# Substitutions in an antibody Fv designed against thioredoxin

Target, thioredoxin from Mycoplasmatota: MLKELNKEQVLQEIQTGKPKLLVFYAQWCGPCRMYKSSLEEIASKDGLDVLRVDIDAHKEFAGEAGVQSIPFSQVYNNGKLVKQFTGFKPYEVLKQDVQEILK

Starting Fv, heavy and light variable domains: VH: EVQLVESGAEVKKPGSSVKVSCKASGYTFSDYDMHWVRQAPGQGLEWMGGIIIDYDKAYYAQKFQGRVTITADESTSTAYMELSSLRSEDTAVYYCARLVNLNHPYMDVWGQGTTVTVSS VL: QSALTQPASVSGSLGQSVTISCTGTSSDFGNLNYVSWYQQHPGKAPNLMIYETNRASGVSNRFSGSKSGNTASLTISGLQAEDEADYYCSSRSLSPDIVFGGGTKLTVL

Structure prediction before any mutation:
Amino acid sequence: MLKELNKEQVLQEIQTGKPKLLVFYAQWCGPCRMYKSSLEEIASKDGLDVLRVDIDAHKEFAGEAGVQSIPFSQVYNNGKLVKQFTGFKPYEVLKQDVQEILK
Amino acid sequence: EVQLVESGAEVKKPGSSVKVSCKASGYTFSDYDMHWVRQAPGQGLEWMGGIIIDYDKAYYAQKFQGRVTITADESTSTAYMELSSLRSEDTAVYYCARLVNLNHPYMDVWGQGTTVTVSS
Amino acid sequence: QSALTQPASVSGSLGQSVTISCTGTSSDFGNLNYVSWYQQHPGKAPNLMIYETNRASGVSNRFSGSKSGNTASLTISGLQAEDEADYYCSSRSLSPDIVFGGGTKLTVL
């Protein structure tokens, strides 16, 4: 299930310690639109909590997170950033890249 | 065959408005974004704005914010650009262009251009 | 001024190669994320030539594109008379704005 969050809400979700996939995006970003399908699929099929942040609405937070290209993904587990990457990933690739936190 | 056909040339007075149409054919209109680019005589290409047709969401270059409105009519597969408060420096050719916005944003199909002349 | 800088003109002889540069001039374009190239003959609409390193449908393999850091290049080999035109690069960063370079007039000698 995809959640549309601000900075404060993202930090609260990370503090739970549960696996999170945080994605910075924009509505005008074509690859971000393609990525949404993969995100919906991993959320529904694998139960991964997906957090989305619109960079047009949250410019300061995007800057703090080091966003230079969108879509930008950060994987959190146990309250810590464990992986980050840029660009669209098809579901199968995304699942493989985050499979260690889905166990 | 993918085509974008724009409305005819216009001669306008300063302070008036112009609305240019762009009729799309040969593809699913709402699957692509539509953008507007102008070119003043002897000058380069200048992005004005674009619309995500499926979301009905338009974005504008800061220079034109407040003077430009971009819309789309899915029932007629037609996009529109309206520029108000015209000045002589708005004399230009106005192009519509289809934006492929999947992996890479690029304008793969362009209209033929609409010449707008602003003179007193 | 555009956030993408191109030389105003370049020239080359028939059969030779030329390269047209496109350089990001702001922090938003310190690393070019996406680049496309357009050709425009006088009185005509622009034509997509290159998107990233891919040629648009029907574009001769004499045209190629590359990029590294804040600079992209369009290379035209085996110059022909019809290559004489204006060439524009374009990119987008973290805003919806699509930016064009100022254009380069190619003269074939």

The site comprised target loop residues Gln27, Trp28 and Cys29, helical residues Gly30, Pro31 and Arg33, and neighbouring loops carrying Ile55, Asp56 and Val67 to Ile70. Residues are numbered sequentially along each chain, without an antibody numbering scheme.

In the starting design, heavy Ile52, heavy Tyr59, light Arg92 and light Pro96 surrounded target Trp28. Heavy Asn101 and light Arg92 hydrogen-bonded to the target backbone, and heavy Asp33 formed a salt bridge with target Arg33. Heavy Leu102 rested on target Met34, while light Leu94 lay against target Ile55 and Val67 to Ile70.

All structures were computed, and every statement about binding is a prediction from a modelled interface, not a measurement.

## Trial 1

Heavy Tyr55 to Asn, Asn101 to Phe and Leu102 to Met, with light Arg92 to Val, ranked far lower than the starting design. The model could not place the variant with confidence. Phe and Val side chains cannot form the hydrogen bonds that heavy Asn101 and light Arg92 had made to the target backbone, a possible cause, although no substitution was isolated.

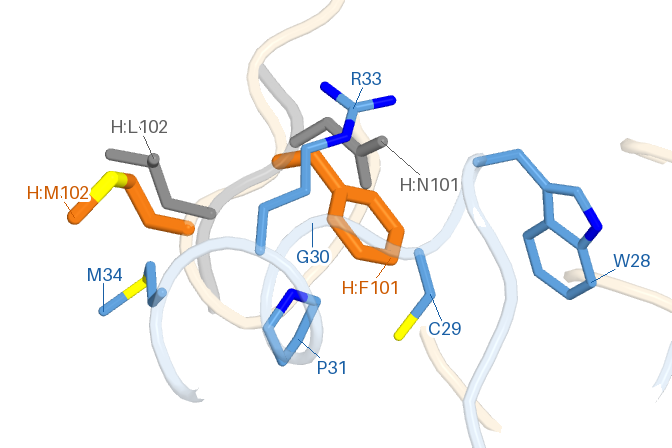
Heavy Asn101 to Phe and Leu102 to Met are laid onto the earlier pose, with old side chains gray, new ones orange and target residues, including Trp28, Gly30 and Met34, blue. These views use one predicted model apiece and draw its polar contacts as dashes; the text goes by what most predictions agree on, which may be fewer bonds.

## Trial 2

Heavy Leu102 to Asn and Asn103 to Gly made the design more likely to bind, by the model. In CDR-H3, Leu102 had packed against target Met34, whereas Asn102 only grazed Pro31 and Met34. Heavy Asn103 had brushed target Pro31, Met34 and Phe88, and Gly103 kept only the touch on Pro31. These sparser contacts do not explain the gain, though glycine may have let the loop adopt an easier conformation. Both substitutions were carried forward.

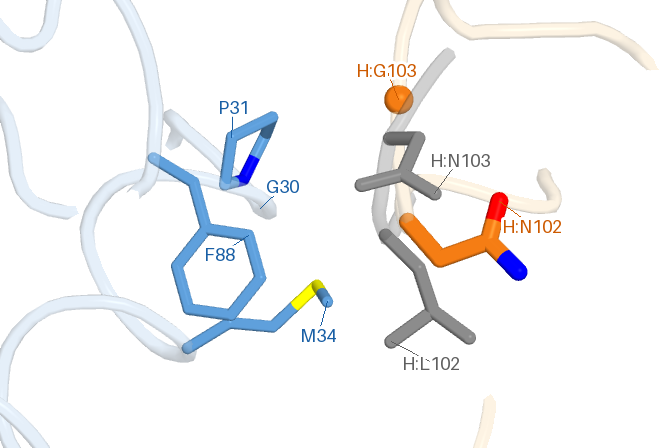
Heavy Leu102 to Asn and Asn103 to Gly are shown beside target Pro31, Met34 and Phe88.

## Trial 3

Light Ser93 to Lys, Leu94 to Asn, Ser95 to Met and Pro96 to Glu were computed to be highly unfavorable against the best design so far. No reliable pose emerged. The two serines had only skimmed target Trp28, but light Pro96 had packed against it, and light Leu94 had covered the patch containing target Ile55, Val67 and Ile70. Polar Asn and charged Glu probably suited these largely nonpolar surfaces poorly.

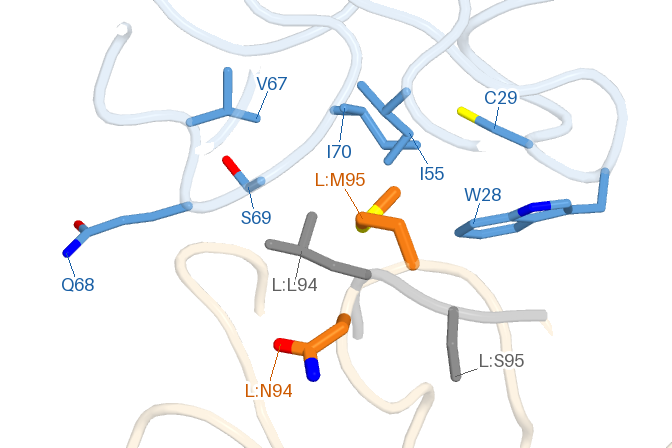
Light Leu94 to Asn and Ser95 to Met are overlaid on the earlier pose near target Trp28, Ile55 and Ile70.

## Trial 4

With heavy Tyr55 to Asp and Asn101 to Asp, plus light Arg92 to Thr and Leu94 to Val, the modelled interaction became much weaker. Heavy Tyr55 had leaned on target Arg33, and heavy Asn101 on Gly30 while bonding to the Trp28 backbone. The new geometry was uncertain, but the shorter light-chain residues may have fallen short of target Trp28 and the Ile55 patch.

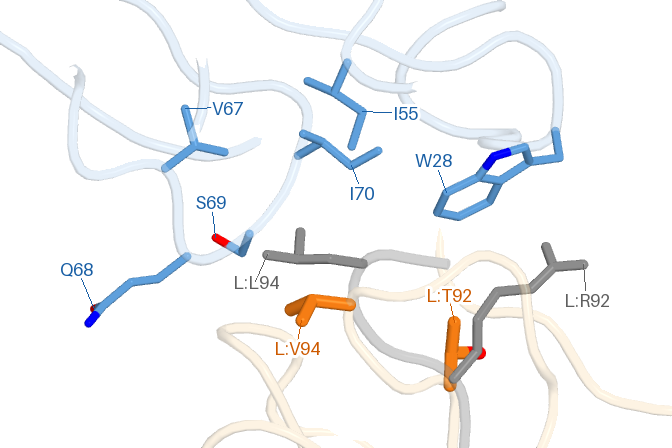
Light Leu94 to Val and Arg92 to Thr are laid onto the earlier pose beside target Trp28, Ile55 and Val67 to Ile70.

## Trial 5

The calculation strongly disfavored heavy Ile52 to Leu and Gly103 to Leu combined with light Arg92 to Tyr and Pro96 to Val. It gave no dependable complex. Three of the replaced residues had packed around target Trp28, so altered shapes there may have spoiled the fit despite their hydrophobic character. Added bulk at heavy 103, near target Pro31, was another candidate.

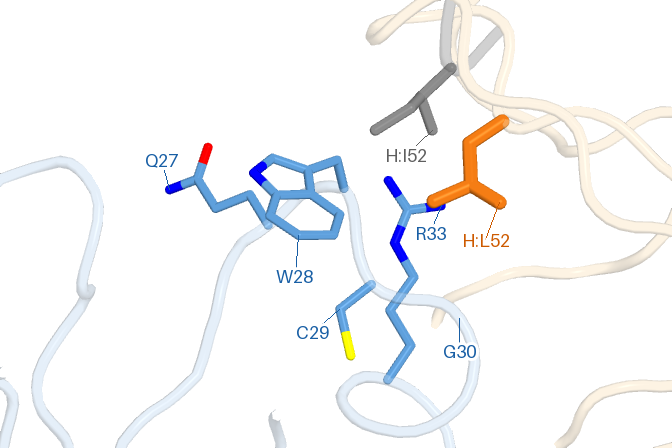
Heavy Ile52 to Leu is shown with target Gln27, Trp28 and Arg33.

## Trial 6

Heavy Asn102 to His and Gly103 to Asn ranked far below the best design so far. The old residues had made only glancing contacts around target Pro31, and the variant could not be positioned reliably. Because the starting design had accommodated Asn103, the difficulty may have lain in His102 or in the pairing.

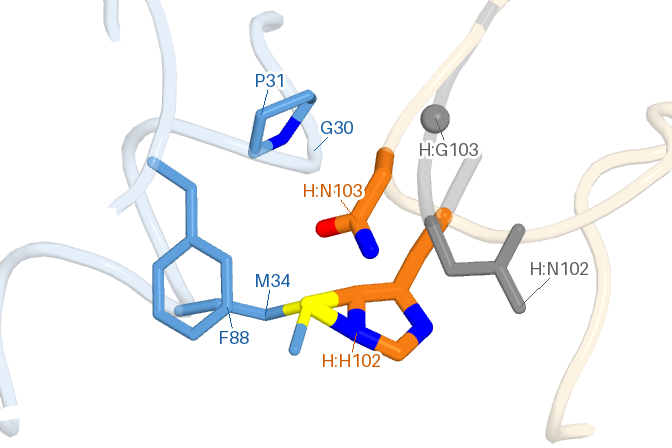
Heavy Asn102 to His and Gly103 to Asn appear beside target Pro31, Met34 and Phe88.

## Trial 7

With heavy Asp54 to Glu and Asn101 to Asp, plus light Asn33 to Arg and Ser93 to Gly, the modelled interaction became stronger. Heavy 101 still packed against target Gly30, but its hydrogen bond moved from the backbone of Trp28 to that of Gly30. A carboxylate can accept a bond from an exposed backbone NH, which may suit this position at the start of a helix.

Light Arg33 just reached target Gln68 and Ser69, where Asn33 had made no steady contact. Heavy 54 stayed clear of the target, and light 93 still only brushed Trp28. Elsewhere, heavy Ile52 and Lys57 gained packing against target Gln27. No single substitution could be credited, and all four were carried forward.

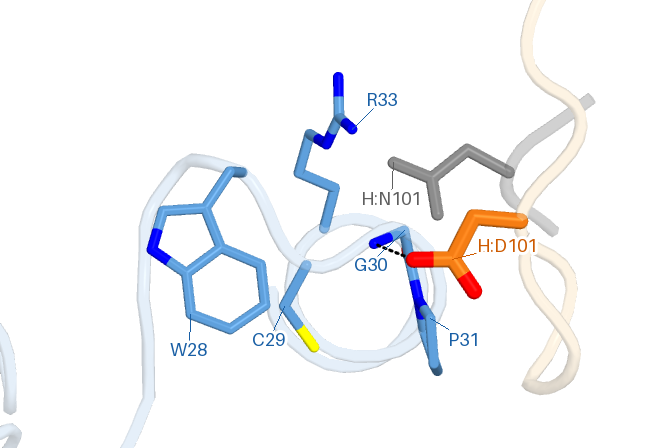
Heavy Asn101 to Asp is shown with target Trp28, Cys29, Gly30 and Pro31.

## Trial 8

Heavy Ile52 to Ala and Gly103 to Ala left the variant less likely to bind, by the model, than the best design so far. Ile52 had packed against target Gln27 and Trp28, whereas Ala52 merely grazed Arg33. Heavy Tyr55 and Lys57 also lost their packing against Gln27. Heavy 103 kept its faint contact with target Pro31, so lost packing in CDR-H2 seemed the likelier cause.

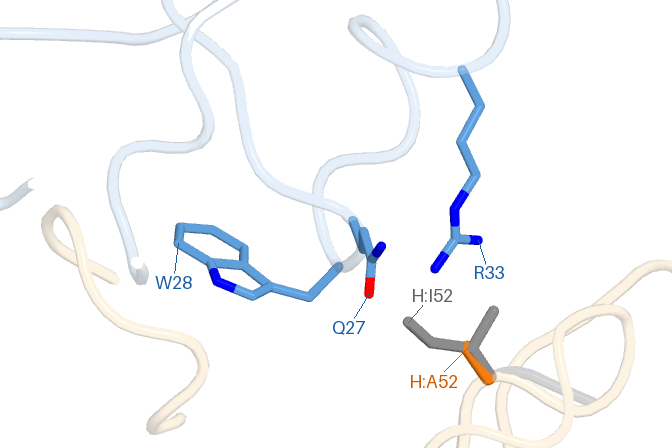
Heavy Ile52 to Ala appears with target Gln27, Trp28 and Arg33.

## Trial 9

Heavy Gly103 to Asn with light Leu94 to Val was computed to be very unfavorable. No trustworthy pose was found. Valine is shorter than leucine and branches nearer the backbone, so it may have failed to span target Ile55 and Val67 to Ile70. However, heavy Asn103, near target Pro31, had also featured in the loss in trial 6, and either substitution could have contributed.

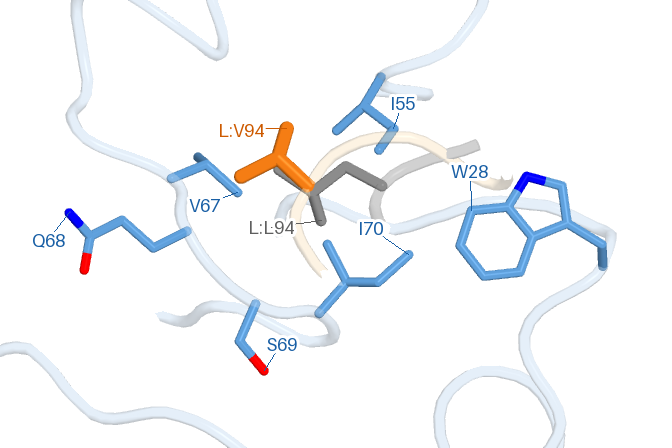
Light Leu94 to Val is shown against target Trp28, Ile55 and Val67 to Ile70.

## Trial 10

Heavy Asp101 to Asn and Asn102 to Gly, with light Gly30 to Lys and Arg33 to Lys, ranked lower. The hydrogen bond from heavy 101 returned from target Gly30 to the Trp28 backbone, and heavy Lys57 lost its packing against Gln27, although heavy Ile52 gained packing against target Arg33. Heavy Gly102 and light Lys33 made only marginal contacts, like their predecessors, and light 30 still made no steady one. The result was consistent with a preference for Asp at heavy 101 without proving it.

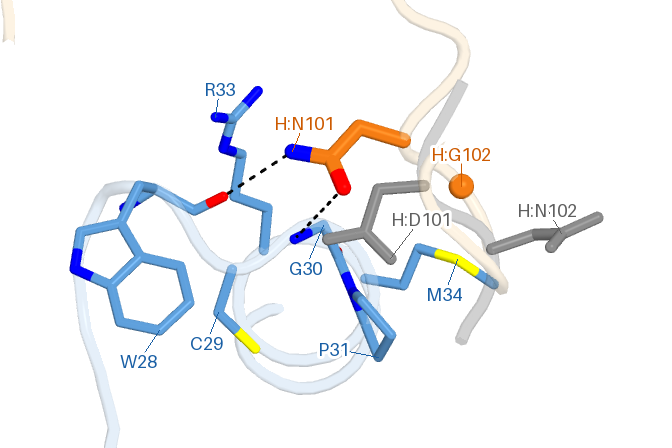
Heavy Asp101 to Asn and Asn102 to Gly appear beside target Trp28, Gly30, Pro31 and Met34.

## Trial 11

Heavy Tyr59 to Phe with light Gly93 to Asp was disfavored by the calculation. Phe59 still packed against target Trp28 and Asp93 still skimmed it, so the contacts do not explain the decline. Either losing the hydroxyl or placing a charge near the indole ring could have carried a cost.

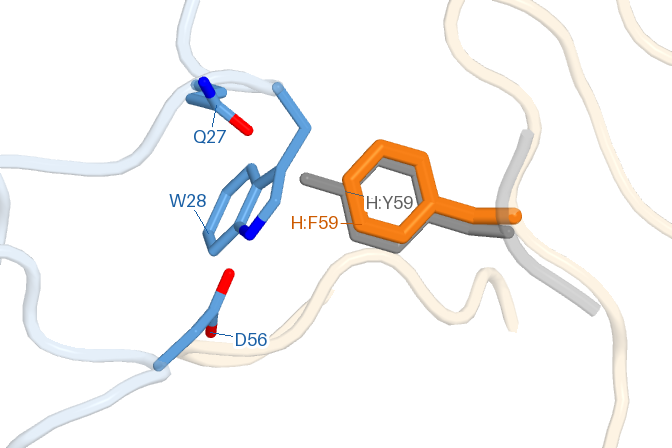
Heavy Tyr59 to Phe is shown with target Gln27, Trp28 and Asp56.

## Trial 12

Heavy Tyr59 to Lys and light Pro96 to Leu made binding far less likely, by the model. Both original rings had rested against target Trp28, and the variant had no well-defined placement. A flexible, charged lysine may have replaced the aromatic surface poorly, while leucine added bulk and removed proline's backbone constraint.

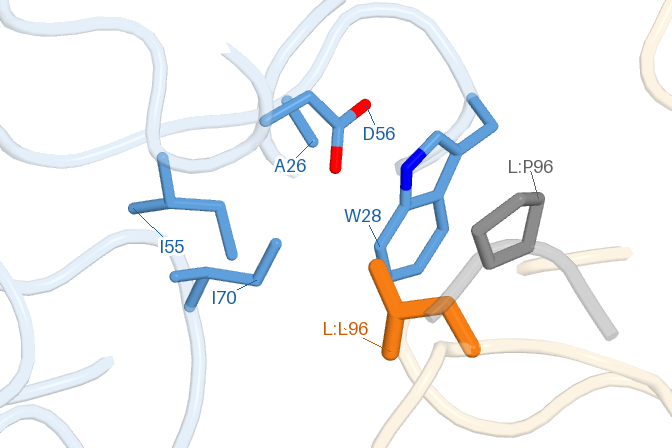
Light Pro96 to Leu is overlaid on the earlier pose near target Trp28, Ile55 and Asp56.

## Trial 13

Heavy Tyr59 to Arg and Gly103 to Leu, with light Arg33 to His and Pro96 to Leu, greatly weakened the modelled interaction. The new contacts could not be assigned. As in trial 12, the two rings beside target Trp28 gave way to a cation and a leucine, suggesting a shared cause, though the changes near target Pro31 and Gln68 could also have mattered.

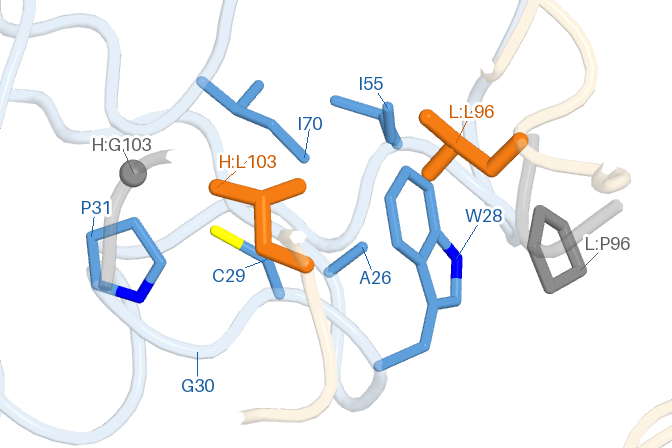
Light Pro96 to Leu and heavy Gly103 to Leu are laid onto the earlier pose beside target Trp28, Pro31 and Ile55.

## Trial 14

Heavy Asp101 to Phe with light Ser95 to Thr ranked far lower. Phe101 still packed against target Gly30 but lost the backbone hydrogen bond, and heavy Lys57 no longer packed against Gln27. Light Thr95 brushed target Trp28 as serine had. This suggested that packing alone was insufficient at heavy 101, where the target backbone offered a polar partner.

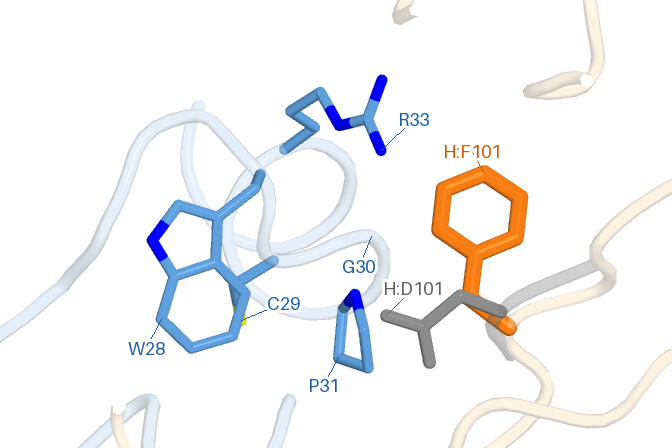
Heavy Asp101 to Phe appears with target Trp28, Gly30 and Pro31.

## Trial 15

Heavy Tyr55 to Asp with light Pro96 to Ala ranked about level with the best design so far and was not carried forward. Asp55 gave up the tyrosine's packing against target Gln27 and Arg33, and heavy Lys57 also lost Gln27. However, heavy Tyr59 gained a hydrogen bond to Gln27, and light Ala96 still packed against target Trp28. The new bond may have offset the losses.

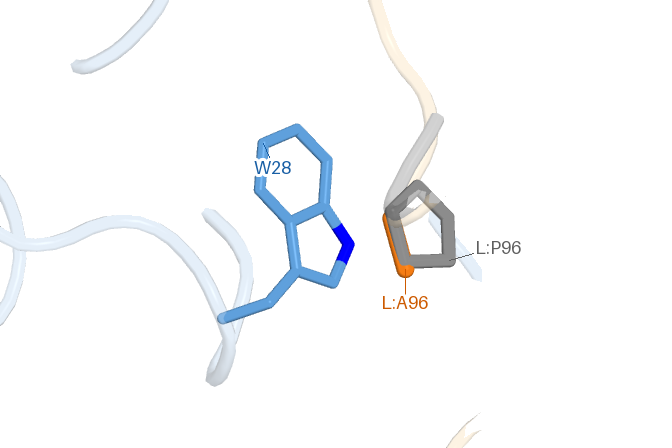
Light Pro96 to Ala is shown against target Trp28.

## Trial 16

Heavy Asp33 to Tyr and Lys57 to Leu were strongly disfavored by the calculation. Asp33 had formed the salt bridge with target Arg33, and Lys57 had lain against target Gln27. The variant's pose was unresolved. Loss of the charge pair was a plausible cause, but it was not tested alone.

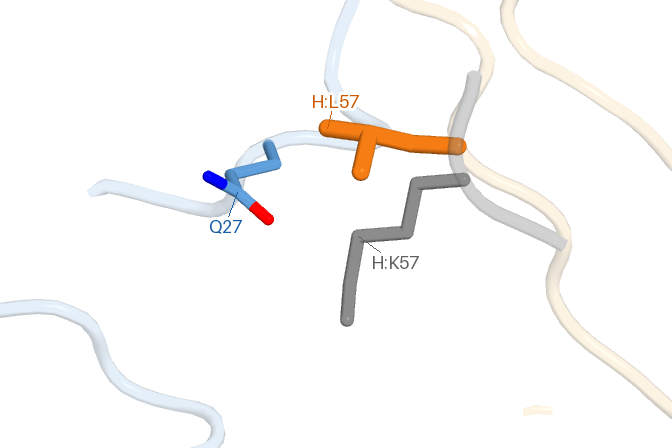
Heavy Lys57 to Leu is overlaid on the earlier pose beside target Gln27.

## Trial 17

Heavy Tyr55 to Arg with light Pro96 to Met was computed to be highly unfavorable. In place of packing against target Gln27 and Arg33, heavy Arg55 brought a positive charge close to target Lys36. Repulsion would fit the tolerance of Asp here in trial 15. Light Met96 still packed against target Trp28, although its greater size may also have cost something.

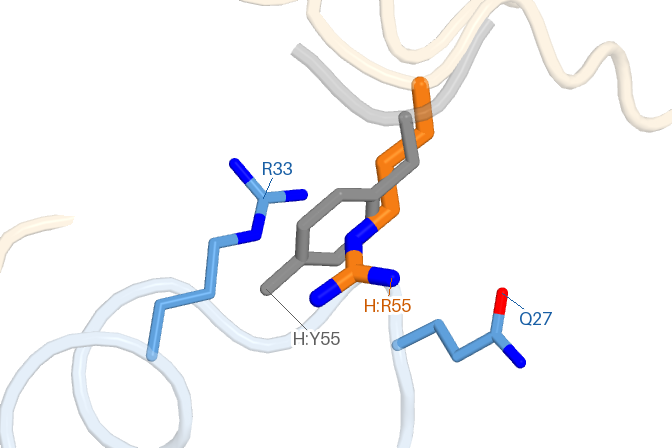
Heavy Tyr55 to Arg is shown with target Gln27 and Arg33.

## Trial 18

Heavy Ile52 to Met and Asp101 to Gly, with light Arg92 to Tyr and Leu94 to Arg, ranked far below the best design so far. No convincing complex was obtained. The substitutions changed two neighbours of target Trp28, removed the side chain at Gly30 and put a charge at the largely nonpolar Ile55 patch, any of which might have been responsible.

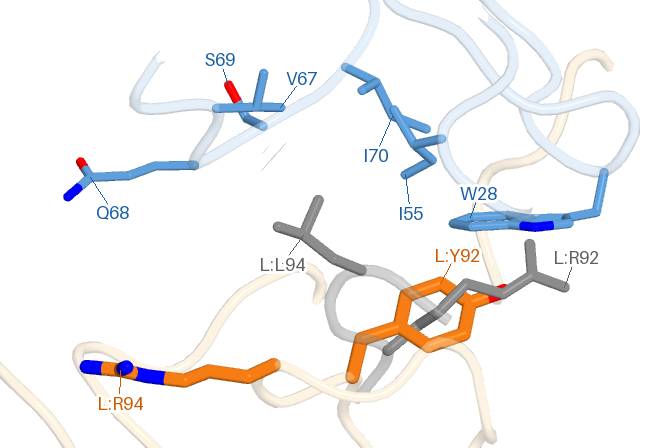
Light Leu94 to Arg and Arg92 to Tyr are laid onto the earlier pose near target Trp28, Ile55 and Val67 to Ile70.

## Final design and target preferences

The best design overall came from trial 7: VH: EVQLVESGAEVKKPGSSVKVSCKASGYTFSDYDMHWVRQAPGQGLEWMGGIIIEYDKAYYAQKFQGRVTITADESTSTAYMELSSLRSEDTAVYYCARLVDNGHPYMDVWGQGTTVTVSS VL: QSALTQPASVSGSLGQSVTISCTGTSSDFGNLRYVSWYQQHPGKAPNLMIYETNRASGVSNRFSGSKSGNTASLTISGLQAEDEADYYCSSRGLSPDIVFGGGTKLTVL

It ranked far higher than the start and had a confidently predicted interface. It carried heavy Asp54 to Glu, Asn101 to Asp, Leu102 to Asn and Asn103 to Gly, with light Asn33 to Arg and Ser93 to Gly.

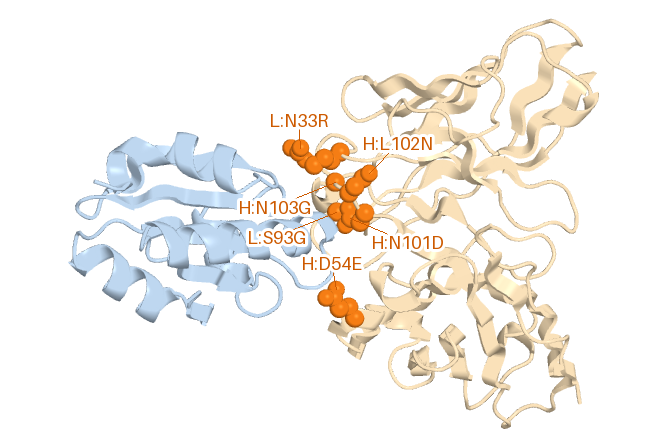
The whole final complex is shown with the target pale blue, the binder pale orange and side chains that differ from the start as orange spheres.

The predictions favored a close fit around target Trp28, supplied by aliphatic heavy Ile52, aromatic heavy Tyr59, the long side chain of light Arg92 and a compact Pro or Ala at light 96. Beside it, they favored hydrophobic light Leu94 across target Ile55 and Val67 to Ile70. The preferred polar contacts were acidic, with heavy Asp33 paired to target Arg33 and heavy Asp101 bonded to the Gly30 backbone, followed in the loop by Asn102 and Gly103. Heavy Tyr55 and Lys57 added packing at target Gln27 that appeared replaceable.

The predictions disfavored variants with Ala at heavy 52, Phe at heavy 101, a positive charge at heavy 55 or 59, larger residues at heavy 103 or light 96, or replacements for heavy Asp33, light Arg92 or light Leu94. Because every trial combined substitutions, these preferences at individual positions remain inferences.